# Substitutions in an antibody Fv designed against urease subunit gamma 2

The target was urease subunit gamma 2 from *Brucella abortus*.

Target sequence: MHLTPREFDKLVIHMLSDVALKRKNKGLKLNHPEAVAVLSAYVLDGAREGKTVEEVMDGARSVLKADDVMDGVPDLLPLIQVEAVFSDGSRLVSLHNPIT

Starting heavy chain (HC) and light chain (LC), each numbered sequentially: VH: EVQLVESGGGLVQPGGSLRLSCAASGFIFSYITMNWVRQAPGKGLEWVGEIKPKSNSYTTHYAESVKGRFTISRDDSKNSLYLQMNSLKTEDTAVYYCARTPYYRLLGVRVSTGSDPWGQGTTVTVSS VL: DIVMTQTPLSLSVTPGQPASISCKSSQSLVDGSYGNYLNWVLQKPGQSPQRLIYEATNRDSGVPDRFSGSGSGTDFTLKISRVEAEDVGVYYCMQTRDPFTFGQGTKLEIK

Predicted starting complex, target first:
């Protein structure tokens, strides 16, 4: 099976997000790539579930708190932009300071 | 906080060589395309060249005016960017700045920086 | 390479009056769904450059709201609604699609 680069990136996002959430549930703090994967998977899943861009942006603020991540990770992620396919087409979701 | 500190400038004769350094902190240096930008006295900003991160095989690109004479390198373990300048000409006289590209991709996701300060620069003077 | 053309190259403005700077690129600065790869940078006398506006319209932290950026694609404008003495310097537009290129600069002076 050959995946396009985009399909491969999405697969890695979802797999890393699953691993990261298991670590978070054990009380481990997430590193930078883990935090990106968790937030990105939330956006991709929200789009797949039929949520609007606005609903996904608003909900993303509750996905990770500063205590869930290693020191300095929130400062590394002032703006994350995830392209996802919504019911009204491909849209760019911009998450400003998503970890508070 | 993000900081970029340039060093290694000085006075050099035409035909000489000089090596500039840029010390970076406050971000994951290894993810970021880094650039050299210069400003001749009384002139505007001019891009000199770039070096891509490891994920793009450290590929370099240069402005036509410096191609073949300047070499950009980086050491991700030291968070350092370098500019080796050979066969210097009087028109290379400038303040040299390092600058990062204000975004990167991780897992196909674009992460934009919120603050991209410039350093103080380092002055290179090429004259007889 | 993407050529950036600024107009005017020089402005002399009475304090409290508006100023407007135009920047045109030789190629579109939009990339798929991503916004415009256009920044506005100010270099005050004797200082290093500092970013004012990123992605054409977003003010950096600490930048007064009298500064605004607009435009998309190839045509961009920086406006200062009420020029103050501390606004003097050279304004550059800068495209951040690989590789970087800069406009010629617009020198703003107080009359």
């Amino acid at each position: 099976m050959h995946l396009t680069p985009r399909e491969f990136d999405k697969l890695v996002i979802h797999m890393l997000s699953d691993v990261a959430l298991k670590r978070k549930n054990k009380g481990l703090k997430l590193n930078h790539p883990e935090a990106v994967a968790v937030l990105s998977a939330y956006v991709l899943d929200g789009a797949r579930e039929g949520k609007t861009v606005e609903e996904v942006m608003d909900g993303a603020r509750s996905v990770l708190k500063a205590d869930d991540v290693m020191d300095g990770v929130p400062d590394l992620l002032p703006l994350i932009q995830v392209e996802a396919v919504f019911s009204d087409g491909s849209r760019l979701v911009s998450l400003h300071n998503p970890i508070t | 906080e993000v900081q970029l500190v340039e060093s290694g400038g000085g006075l050099v004769q035409p035909g000489g060589s000089l090596r500039l350094s840029c010390a970076a902190s406050g971000f994951i240096f290894s993810y970021i395309t880094m650039n050299w930008v210069r400003q001749a006295p009384g002139k505007g900003l001019e891009w000199v060249g770039e070096i891509k991160p490891k994920s793009n095989s450290y590929t370099t690109h240069y402005a036509e005016s410096v191609k073949g004479r300047f070499t950009i390198s980086r050491d991700d373990s030291k968070n350092s960017l370098y500019l080796q300048m050979n066969s210097l000409k009087t028109e290379d006289t400038a303040v040299y700045y390092c600058a990062r590209t204000p975004y990167y991709r991780l897992l196909g996701v674009r992460v934009s920086t919120g603050s991209d300060p410039w350093g103080q620069g380092t002055t290179v003077t090429v004259s007889s | 390479d993407i050529v950036m053309t600024q107009t005017p190259l020089s402005l002399s403005v009475t304090p409290g009056q508006p100023a407007s700077i135009s920047c045109k690129s030789s190629q579109s600065l939009v990339d798929g769904s991503y916004g415009n790869y256009l920044n506005w940078v100010l270099q005050k006398p004797g200082q290093s450059p500092q970013r004012l506006i990123y992605e054409a319209t977003n003010r950096d932290s600490g930048v007064p709201d009298r500064f605004s950026g607009s435009g998309s694609g190839t045509d961009f404008t920086l406006k200062i609604s009420r020029v103050e003495a501390e606004d003097v310097g050279v304004y550059y537009c800068m495209q951040t699609r690989d590789p970087f290129t800069f406009g010629q600069g617009t020198k703003l002076e107080i009359k």

All structures and binding outcomes described here were computed rather than measured experimentally.

## HC Leu31, HC Val32 and LC Asn33

The variant combining HC tyrosine 31 to leucine, HC isoleucine 32 to valine and LC serine 33 to asparagine was expected to bind more tightly than the starting design, and became the current lead. HC Leu31 only grazed target His32, against which the tyrosine had rested, while HC Val32 made no lasting contact. LC Asn33 preserved the hydrogen bond to target Glu83 and the packing against Leu92. The gain may have arisen elsewhere, as HC Leu106 and Leu107 newly reached target His32 and Ala37, respectively.

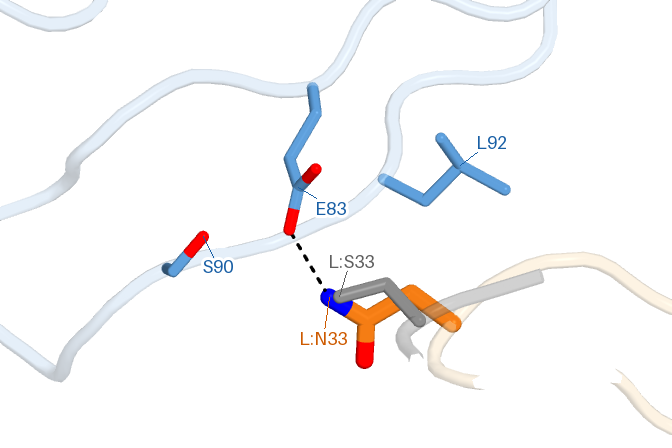
LC serine 33 to asparagine, with the old side chain gray, the new one orange and target Glu83, Ser90 and Leu92 blue. In every panel, a dashed line is a polar contact in that particular model; the discussion ignores those that don't recur across predictions.

## HC Tyr102 and LC Phe34

Following HC proline 102 to tyrosine and LC tyrosine 34 to phenylalanine, the binder was predicted to bind far less tightly, and both substitutions were dropped. LC Tyr34 had lain against target Gln81 and Leu92, whereas HC Pro102 had no stable contact. The variant could not be placed reliably, leaving the loss unexplained.

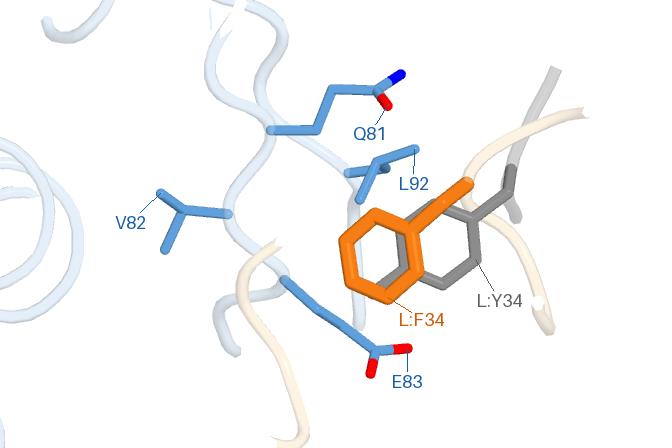
LC tyrosine 34 to phenylalanine, with target Gln81, Val82, Glu83 and Leu92.

## HC Tyr102, LC Ile58 and LC Lys97

The variant with HC proline 102 to tyrosine, LC asparagine 58 to isoleucine and LC arginine 97 to lysine probably bound about as strongly as the current lead, by prediction, and was not retained. None of the new residues engaged the target, and a marginal contact with target His96 disappeared. HC Val109 gained target Ile80, perhaps offsetting the loss of the recently acquired HC Leu106 and Leu107 contacts.

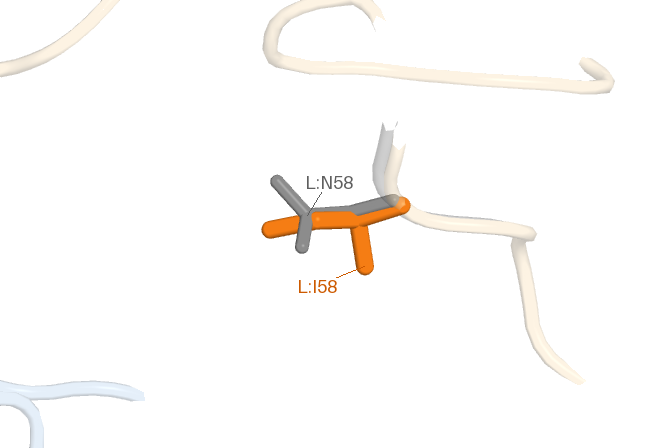
LC asparagine 58 to isoleucine, with the old binder superposed on the new pose and no target residue nearby.

## HC Glu54, LC Ile58 and LC Leu97

The variant carrying HC lysine 54 to glutamate, LC asparagine 58 to isoleucine and LC arginine 97 to leucine was expected to bind about as well as the current lead, which remained in place. Both charge changes lay outside the contact surface, and LC Ile58 brushed target His96 as asparagine had. HC Val109 gained target Val82, but HC Arg110 lost a hydrogen bond to target Gln81, and HC Arg105 approached the similarly charged target Arg6.

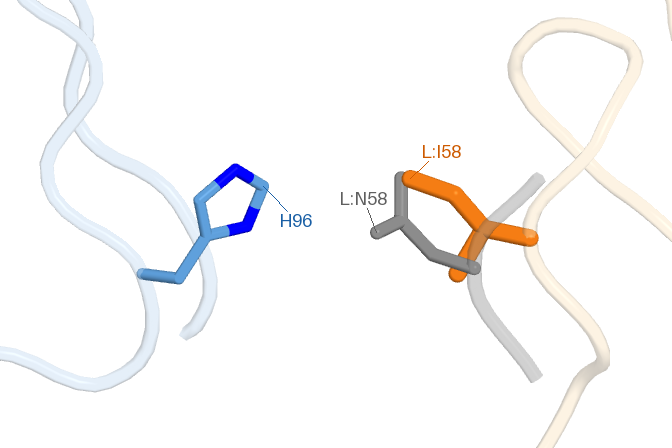
LC asparagine 58 to isoleucine, with target His96.

## HC Tyr102, HC Pro107 and LC Phe34

Following HC proline 102 to tyrosine, HC leucine 107 to proline and LC tyrosine 34 to phenylalanine, the binder was predicted to bind more tightly and became the current lead. In a shifted pose, HC Tyr102 hydrogen-bonded to target His32 and packed against both His32 and Leu76. HC Pro107 met target Asp9 in place of Ile13 and Ala37, and LC Phe34 added a backbone hydrogen bond to target Gln81. CDR-H1 gained target Gly72 and Leu76, although HC Tyr104 lost its hydrogen bond to target His32 and HC Leu106 left target His32 and Pro33.

The other two substitutions had fared badly as a pair, so HC Pro107 made the difference in this background. Proline restricts the backbone and may have reshaped CDR-H3 so that HC Tyr102 could reach the target.

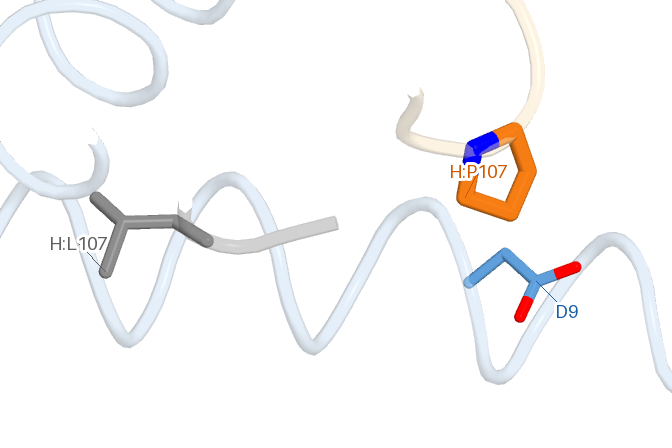
HC leucine 107 to proline, with target Asp9 and the old binder superposed on the new pose.

## HC His26 and HC Thr104

The variant with HC glycine 26 to histidine and HC tyrosine 104 to threonine probably bound far less strongly, according to the model, and was discarded. HC Gly26 had only skimmed target Asp75, whereas HC Tyr104 had covered target His32, Pro33 and Val36. Threonine may have been too small to replace that ring, but no dependable pose emerged to test this.

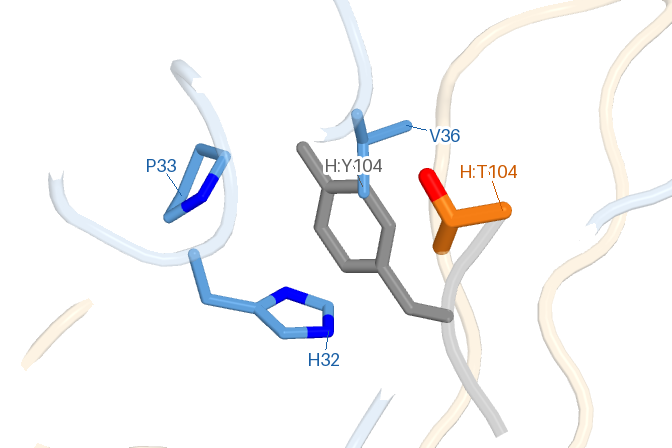
HC tyrosine 104 to threonine, with target His32, Pro33 and Val36.

## HC Trp28, HC Phe102 and HC Lys107

The variant combining HC isoleucine 28 to tryptophan, HC tyrosine 102 to phenylalanine and HC proline 107 to lysine was expected to bind far less tightly than the current lead, and was rejected. The pose moved, placing HC Trp28 against target Asn31, His32 and Pro33 instead of Gly72, Val73 and Leu76. HC Phe102 disengaged, and HC Lys107 lay against target Val12 and Ile13. Some starting contacts returned, but apparently could not compensate for lost packing on target Leu76 and the broken salt bridge between HC Arg100 and target Asp75.

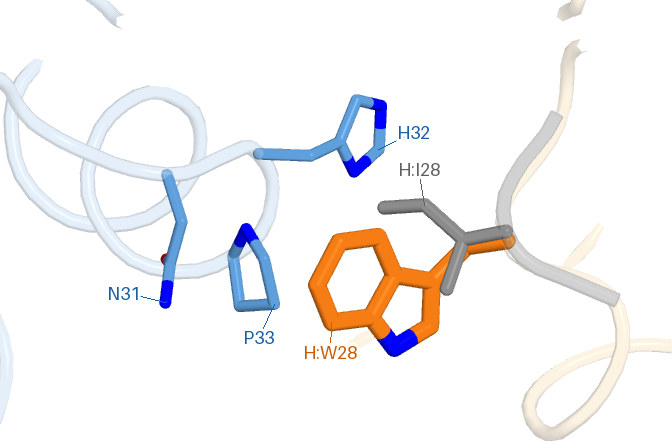
HC isoleucine 28 to tryptophan, with target Asn31, His32 and Pro33 and the old binder superposed on the new pose.

## HC Ser104, HC Ser109 and LC Lys33

Following HC tyrosine 104 to serine, HC valine 109 to serine and LC asparagine 33 to lysine, predicted binding was far weaker, and the current lead stood. No reliable pose was obtained. Small, polar serines plausibly sacrificed the packing of HC Tyr104 around target Val36 and of HC Val109 on target Ile80 and Val82. The hydrogen bond from LC Asn33 to target Glu83 may also have suffered.

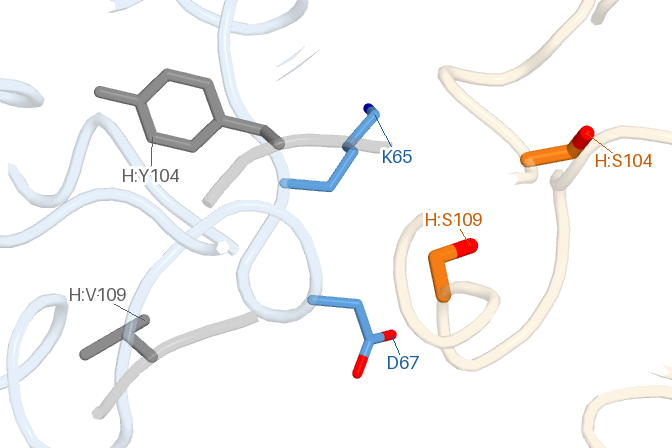
HC valine 109 to serine and tyrosine 104 to serine, with target Lys65 and Asp67 and the old binder superposed on the new pose.

## HC Phe102, LC Tyr34 and LC Ile58

The variant with HC tyrosine 102 to phenylalanine, LC phenylalanine 34 to tyrosine and LC asparagine 58 to isoleucine probably bound far less strongly, as modelled, and was set aside. It removed the hydroxyl available to target His32, added one to the ring beside target Gln81 and Leu92, and replaced a residue skirting target Leu79 and His96. With the pose uncertain, these effects could not be separated.

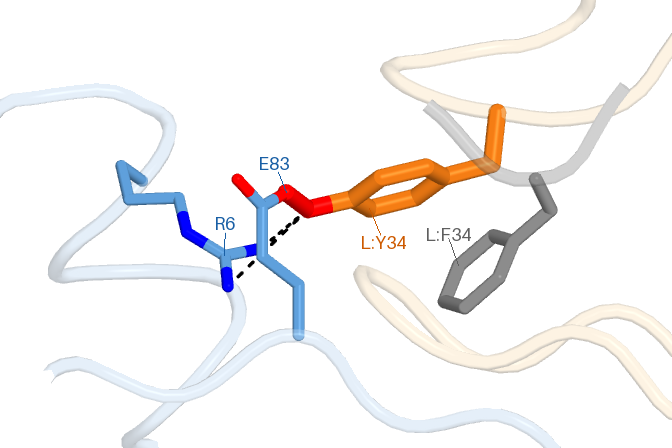
LC phenylalanine 34 to tyrosine, with target Arg6 and Glu83 and the old binder superposed on the new pose.

## HC Ile31, HC Gly106 and HC Leu113

The variant carrying HC leucine 31 to isoleucine, HC leucine 106 to glycine and HC threonine 113 to leucine was expected to bind far less tightly than the current lead, and was not kept. HC Leu31 and Thr113 had both contacted target Leu76, while HC Leu106 had grazed target Ile13 and Val36. Glycine may have loosened CDR-H3, although the modelled complex was too uncertain to show this.

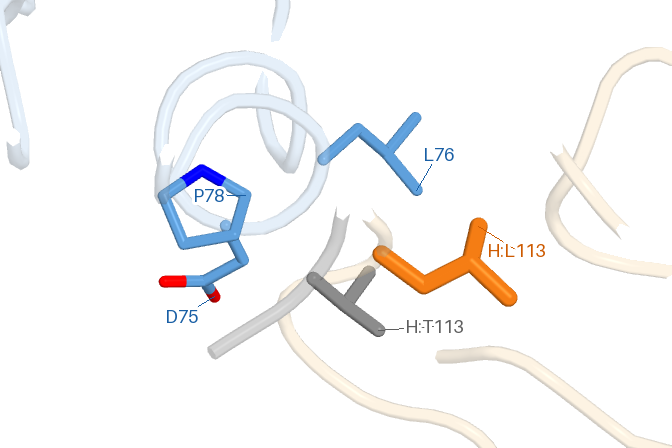
HC threonine 113 to leucine, with target Asp75, Leu76 and Pro78.

## HC Gln109 and HC Thr110

Following HC valine 109 to glutamine and HC arginine 110 to threonine, the binder was predicted to bind far less tightly, and neither substitution was retained. HC Val109 had packed against target Ile80 and Val82, and HC Arg110 had paired with target Gln81 backbone to backbone. No trustworthy pose resulted, but polar glutamine plausibly suited this hydrophobic patch poorly.

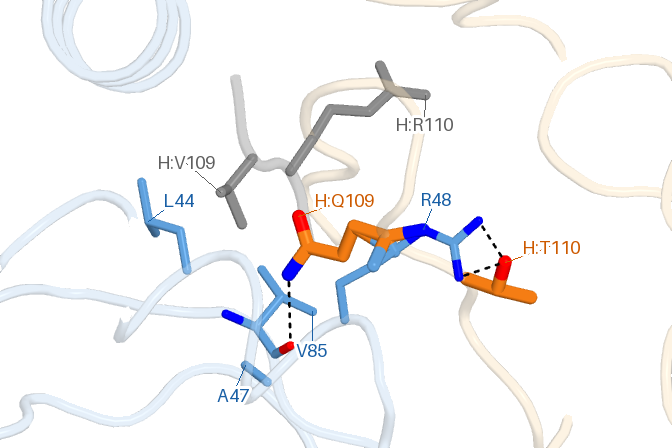
HC valine 109 to glutamine and arginine 110 to threonine, with target Leu44, Ala47, Arg48 and Val85 and the old binder superposed on the new pose.

## HC Arg26, HC Leu112 and LC Ser58

The variant with HC glycine 26 to arginine, HC serine 112 to leucine and LC asparagine 58 to serine probably bound less strongly, by prediction, and was dropped. HC Leu112 kept the main-chain hydrogen bond to target Leu79, but HC Arg26 and LC Ser58 lost their predecessors' faint contacts. HC Thr113 also left target Leu76, which may have contributed.

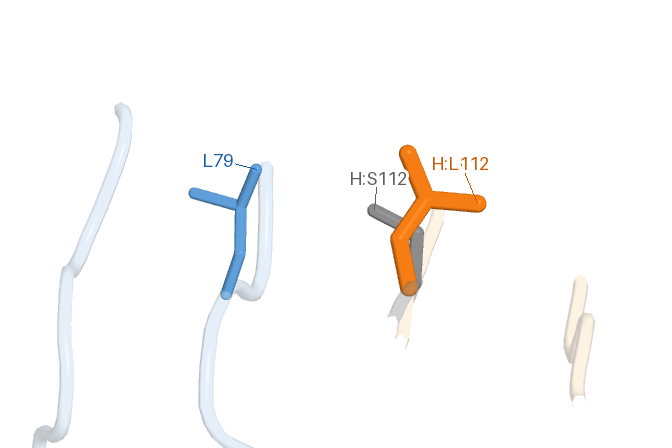
HC serine 112 to leucine, with target Leu79.

## HC Ala55, HC Leu113 and HC Ala115

The variant combining HC serine 55 to alanine, HC threonine 113 to leucine and HC serine 115 to alanine was expected to bind far more tightly, and became the current lead. Like the serines, neither alanine held a stable contact. HC Leu113 packed against target Pro78, whereas threonine had met target Leu76. Matching leucine with the nonpolar proline ring was a plausible source of the gain, although this substitution was never isolated and had also appeared in a rejected variant.

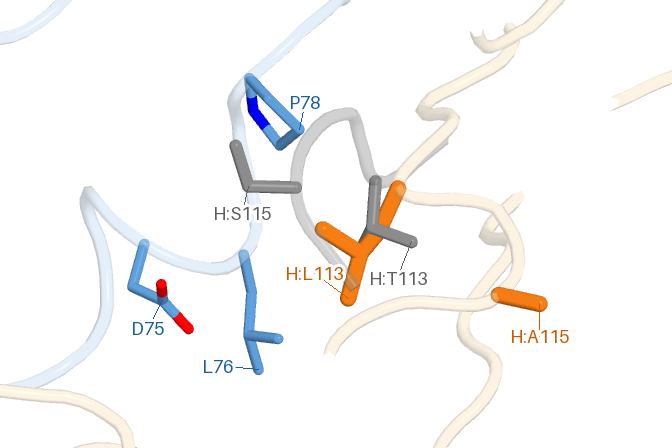
HC threonine 113 to leucine and serine 115 to alanine, with target Asp75, Leu76 and Pro78.

## LC Arg30 and LC Ser60

Following LC valine 30 to arginine and LC aspartate 60 to serine, the binder was predicted to bind slightly more tightly, and both substitutions were carried forward. Neither position engaged the target before or after. LC Glu55 gained packing against target Leu79, suggesting an indirect effect.

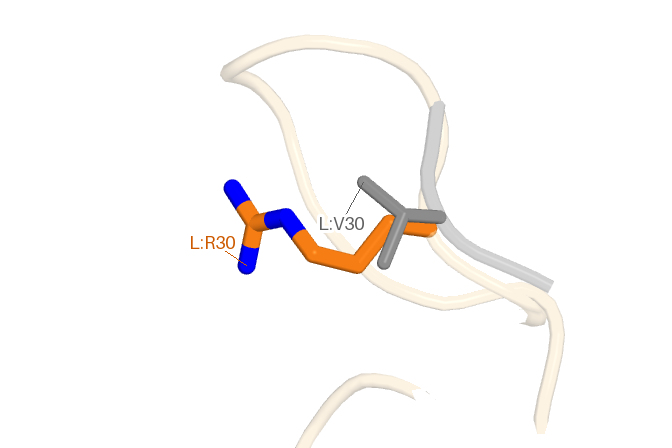
LC valine 30 to arginine, with no target residue nearby.

## HC Tyr31, HC Asp56 and HC Phe102

The variant with HC leucine 31 to tyrosine, HC asparagine 56 to aspartate and HC tyrosine 102 to phenylalanine probably bound far less strongly, according to the model, and was rejected. HC Tyr31 reached target His32 as well as Leu76, and HC Asp56 stayed out of contact. HC Phe102 still touched target His32 but lost both the hydrogen bond and target Leu76. HC Val32 and Val111 also lost packing, and HC Ser112 its backbone bond to target Leu79. Every HC Phe102 variant had fared poorly, suggesting that the tyrosine hydroxyl helped position the loop, though other substitutions always accompanied its removal.

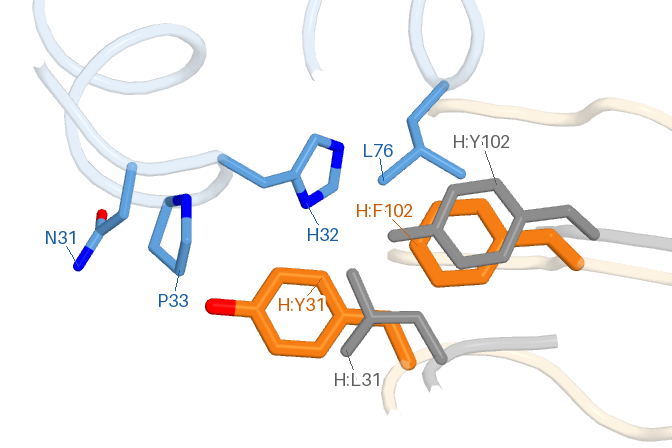
HC leucine 31 to tyrosine and tyrosine 102 to phenylalanine, with target Asn31, His32, Pro33 and Leu76.

## HC Pro31, HC Phe104 and HC Tyr109

The variant carrying HC leucine 31 to proline, HC tyrosine 104 to phenylalanine and HC valine 109 to tyrosine was expected to bind far less tightly than the current lead, and was discarded. HC Tyr109 kept target Val82 but exchanged Ile80 for Ile13 and Val36, while HC Phe104 lost contact. HC Pro31 merely grazed target Leu76, from which HC Val32 and Tyr102 withdrew. Despite new contacts elsewhere, the bulky tyrosine or the rigid proline may have displaced the loops.

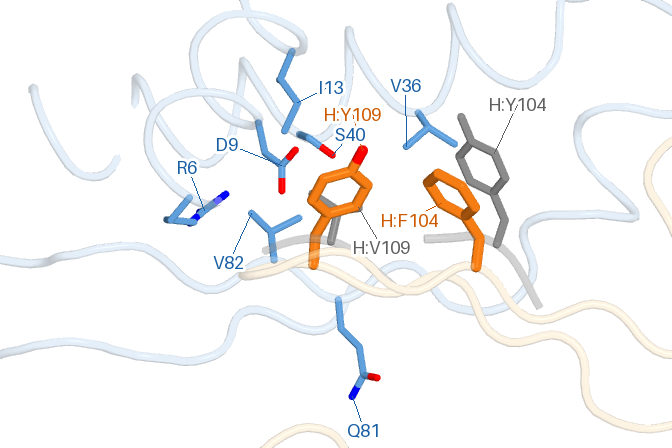
HC valine 109 to tyrosine and tyrosine 104 to phenylalanine, with target residues including Ile13, Val36 and Val82.

## HC Ile106 and LC Gly99

Following HC leucine 106 to isoleucine and LC proline 99 to glycine, the binder was predicted to bind more tightly and became the current lead. HC Ile106 packed against target Ile13, whereas leucine had only brushed target Val36; LC position 99 remained out of contact. The new hydrophobic contact may have outweighed the loss of HC Tyr104 packing on target Pro33 and of the LC Phe34 hydrogen bond to target Gln81, but neither substitution was tested alone.

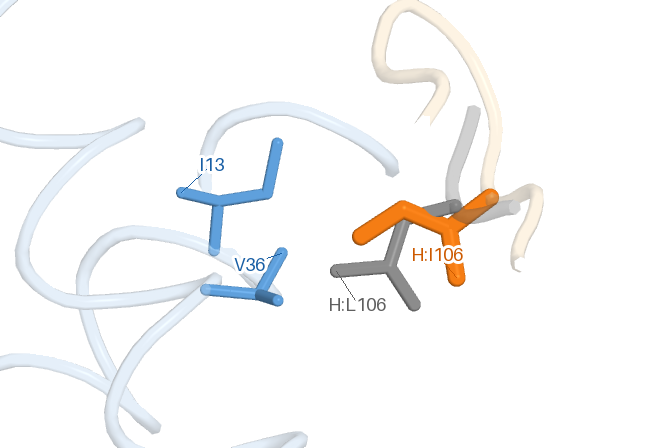
HC leucine 106 to isoleucine, with target Ile13 and Val36.

## The final design and what the predictions favored

This last variant was the best overall, with a confidently modelled interface and far stronger predicted binding than the starting design.

Final sequence: VH: EVQLVESGGGLVQPGGSLRLSCAASGFIFSLVTMNWVRQAPGKGLEWVGEIKPKANSYTTHYAESVKGRFTISRDDSKNSLYLQMNSLKTEDTAVYYCARTYYYRIPGVRVSLGADPWGQGTTVTVSS VL: DIVMTQTPLSLSVTPGQPASISCKSSQSLRDGNFGNYLNWVLQKPGQSPQRLIYEATNRSSGVPDRFSGSGSGTDFTLKISRVEAEDVGVYYCMQTRDGFTFGQGTKLEIK

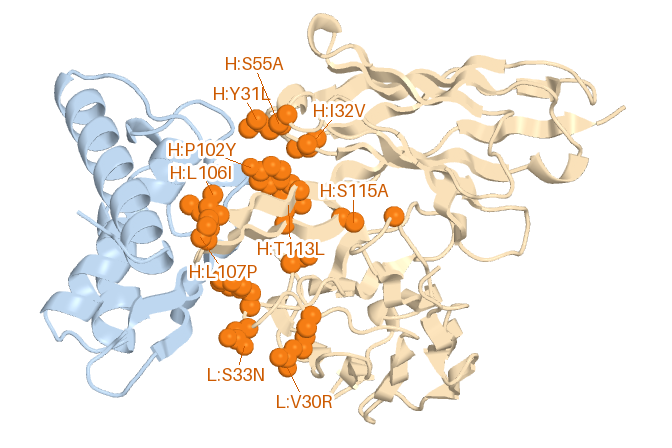
The final complex, with the target pale blue, the binder pale orange and side chains differing from the start as orange spheres.

The predictions favored a CDR-H3 running alongside a target strand, with HC Gly108, Arg110 and Ser112 bonded backbone to backbone with target Glu83, Gln81 and Leu79. Aliphatic side chains alternated with them: compact HC Val109 on target Ile80 and Val82, HC Val111 on target His32, Leu77 and Ile80, and HC Leu113 on target Leu76 and Pro78.

They also favored surrounding target Leu76 with aliphatic HC Ile28, Leu31 and Val32 and with HC Tyr102, which additionally hydrogen-bonded to target His32. Cationic HC Arg100 paired with target Asp75, aromatic HC Tyr104 covered target His32 and Val36, and nonpolar HC Ile106 and Pro107 met target Ile13 and Asp9. LC Phe34 laid a ring against target Gln81 and Leu92, LC Tyr54 and Glu55 contacted target Leu79, and polar LC Asn58 hydrogen-bonded to target His96.

The predictions argued against phenylalanine at HC 102, replacement of HC Tyr104 or Leu31, polar or bulky residues at HC 109, and changes that stripped packing from target Leu76 without a compensating contact nearby. Because substitutions were always made in groups, these preferences remained inferences.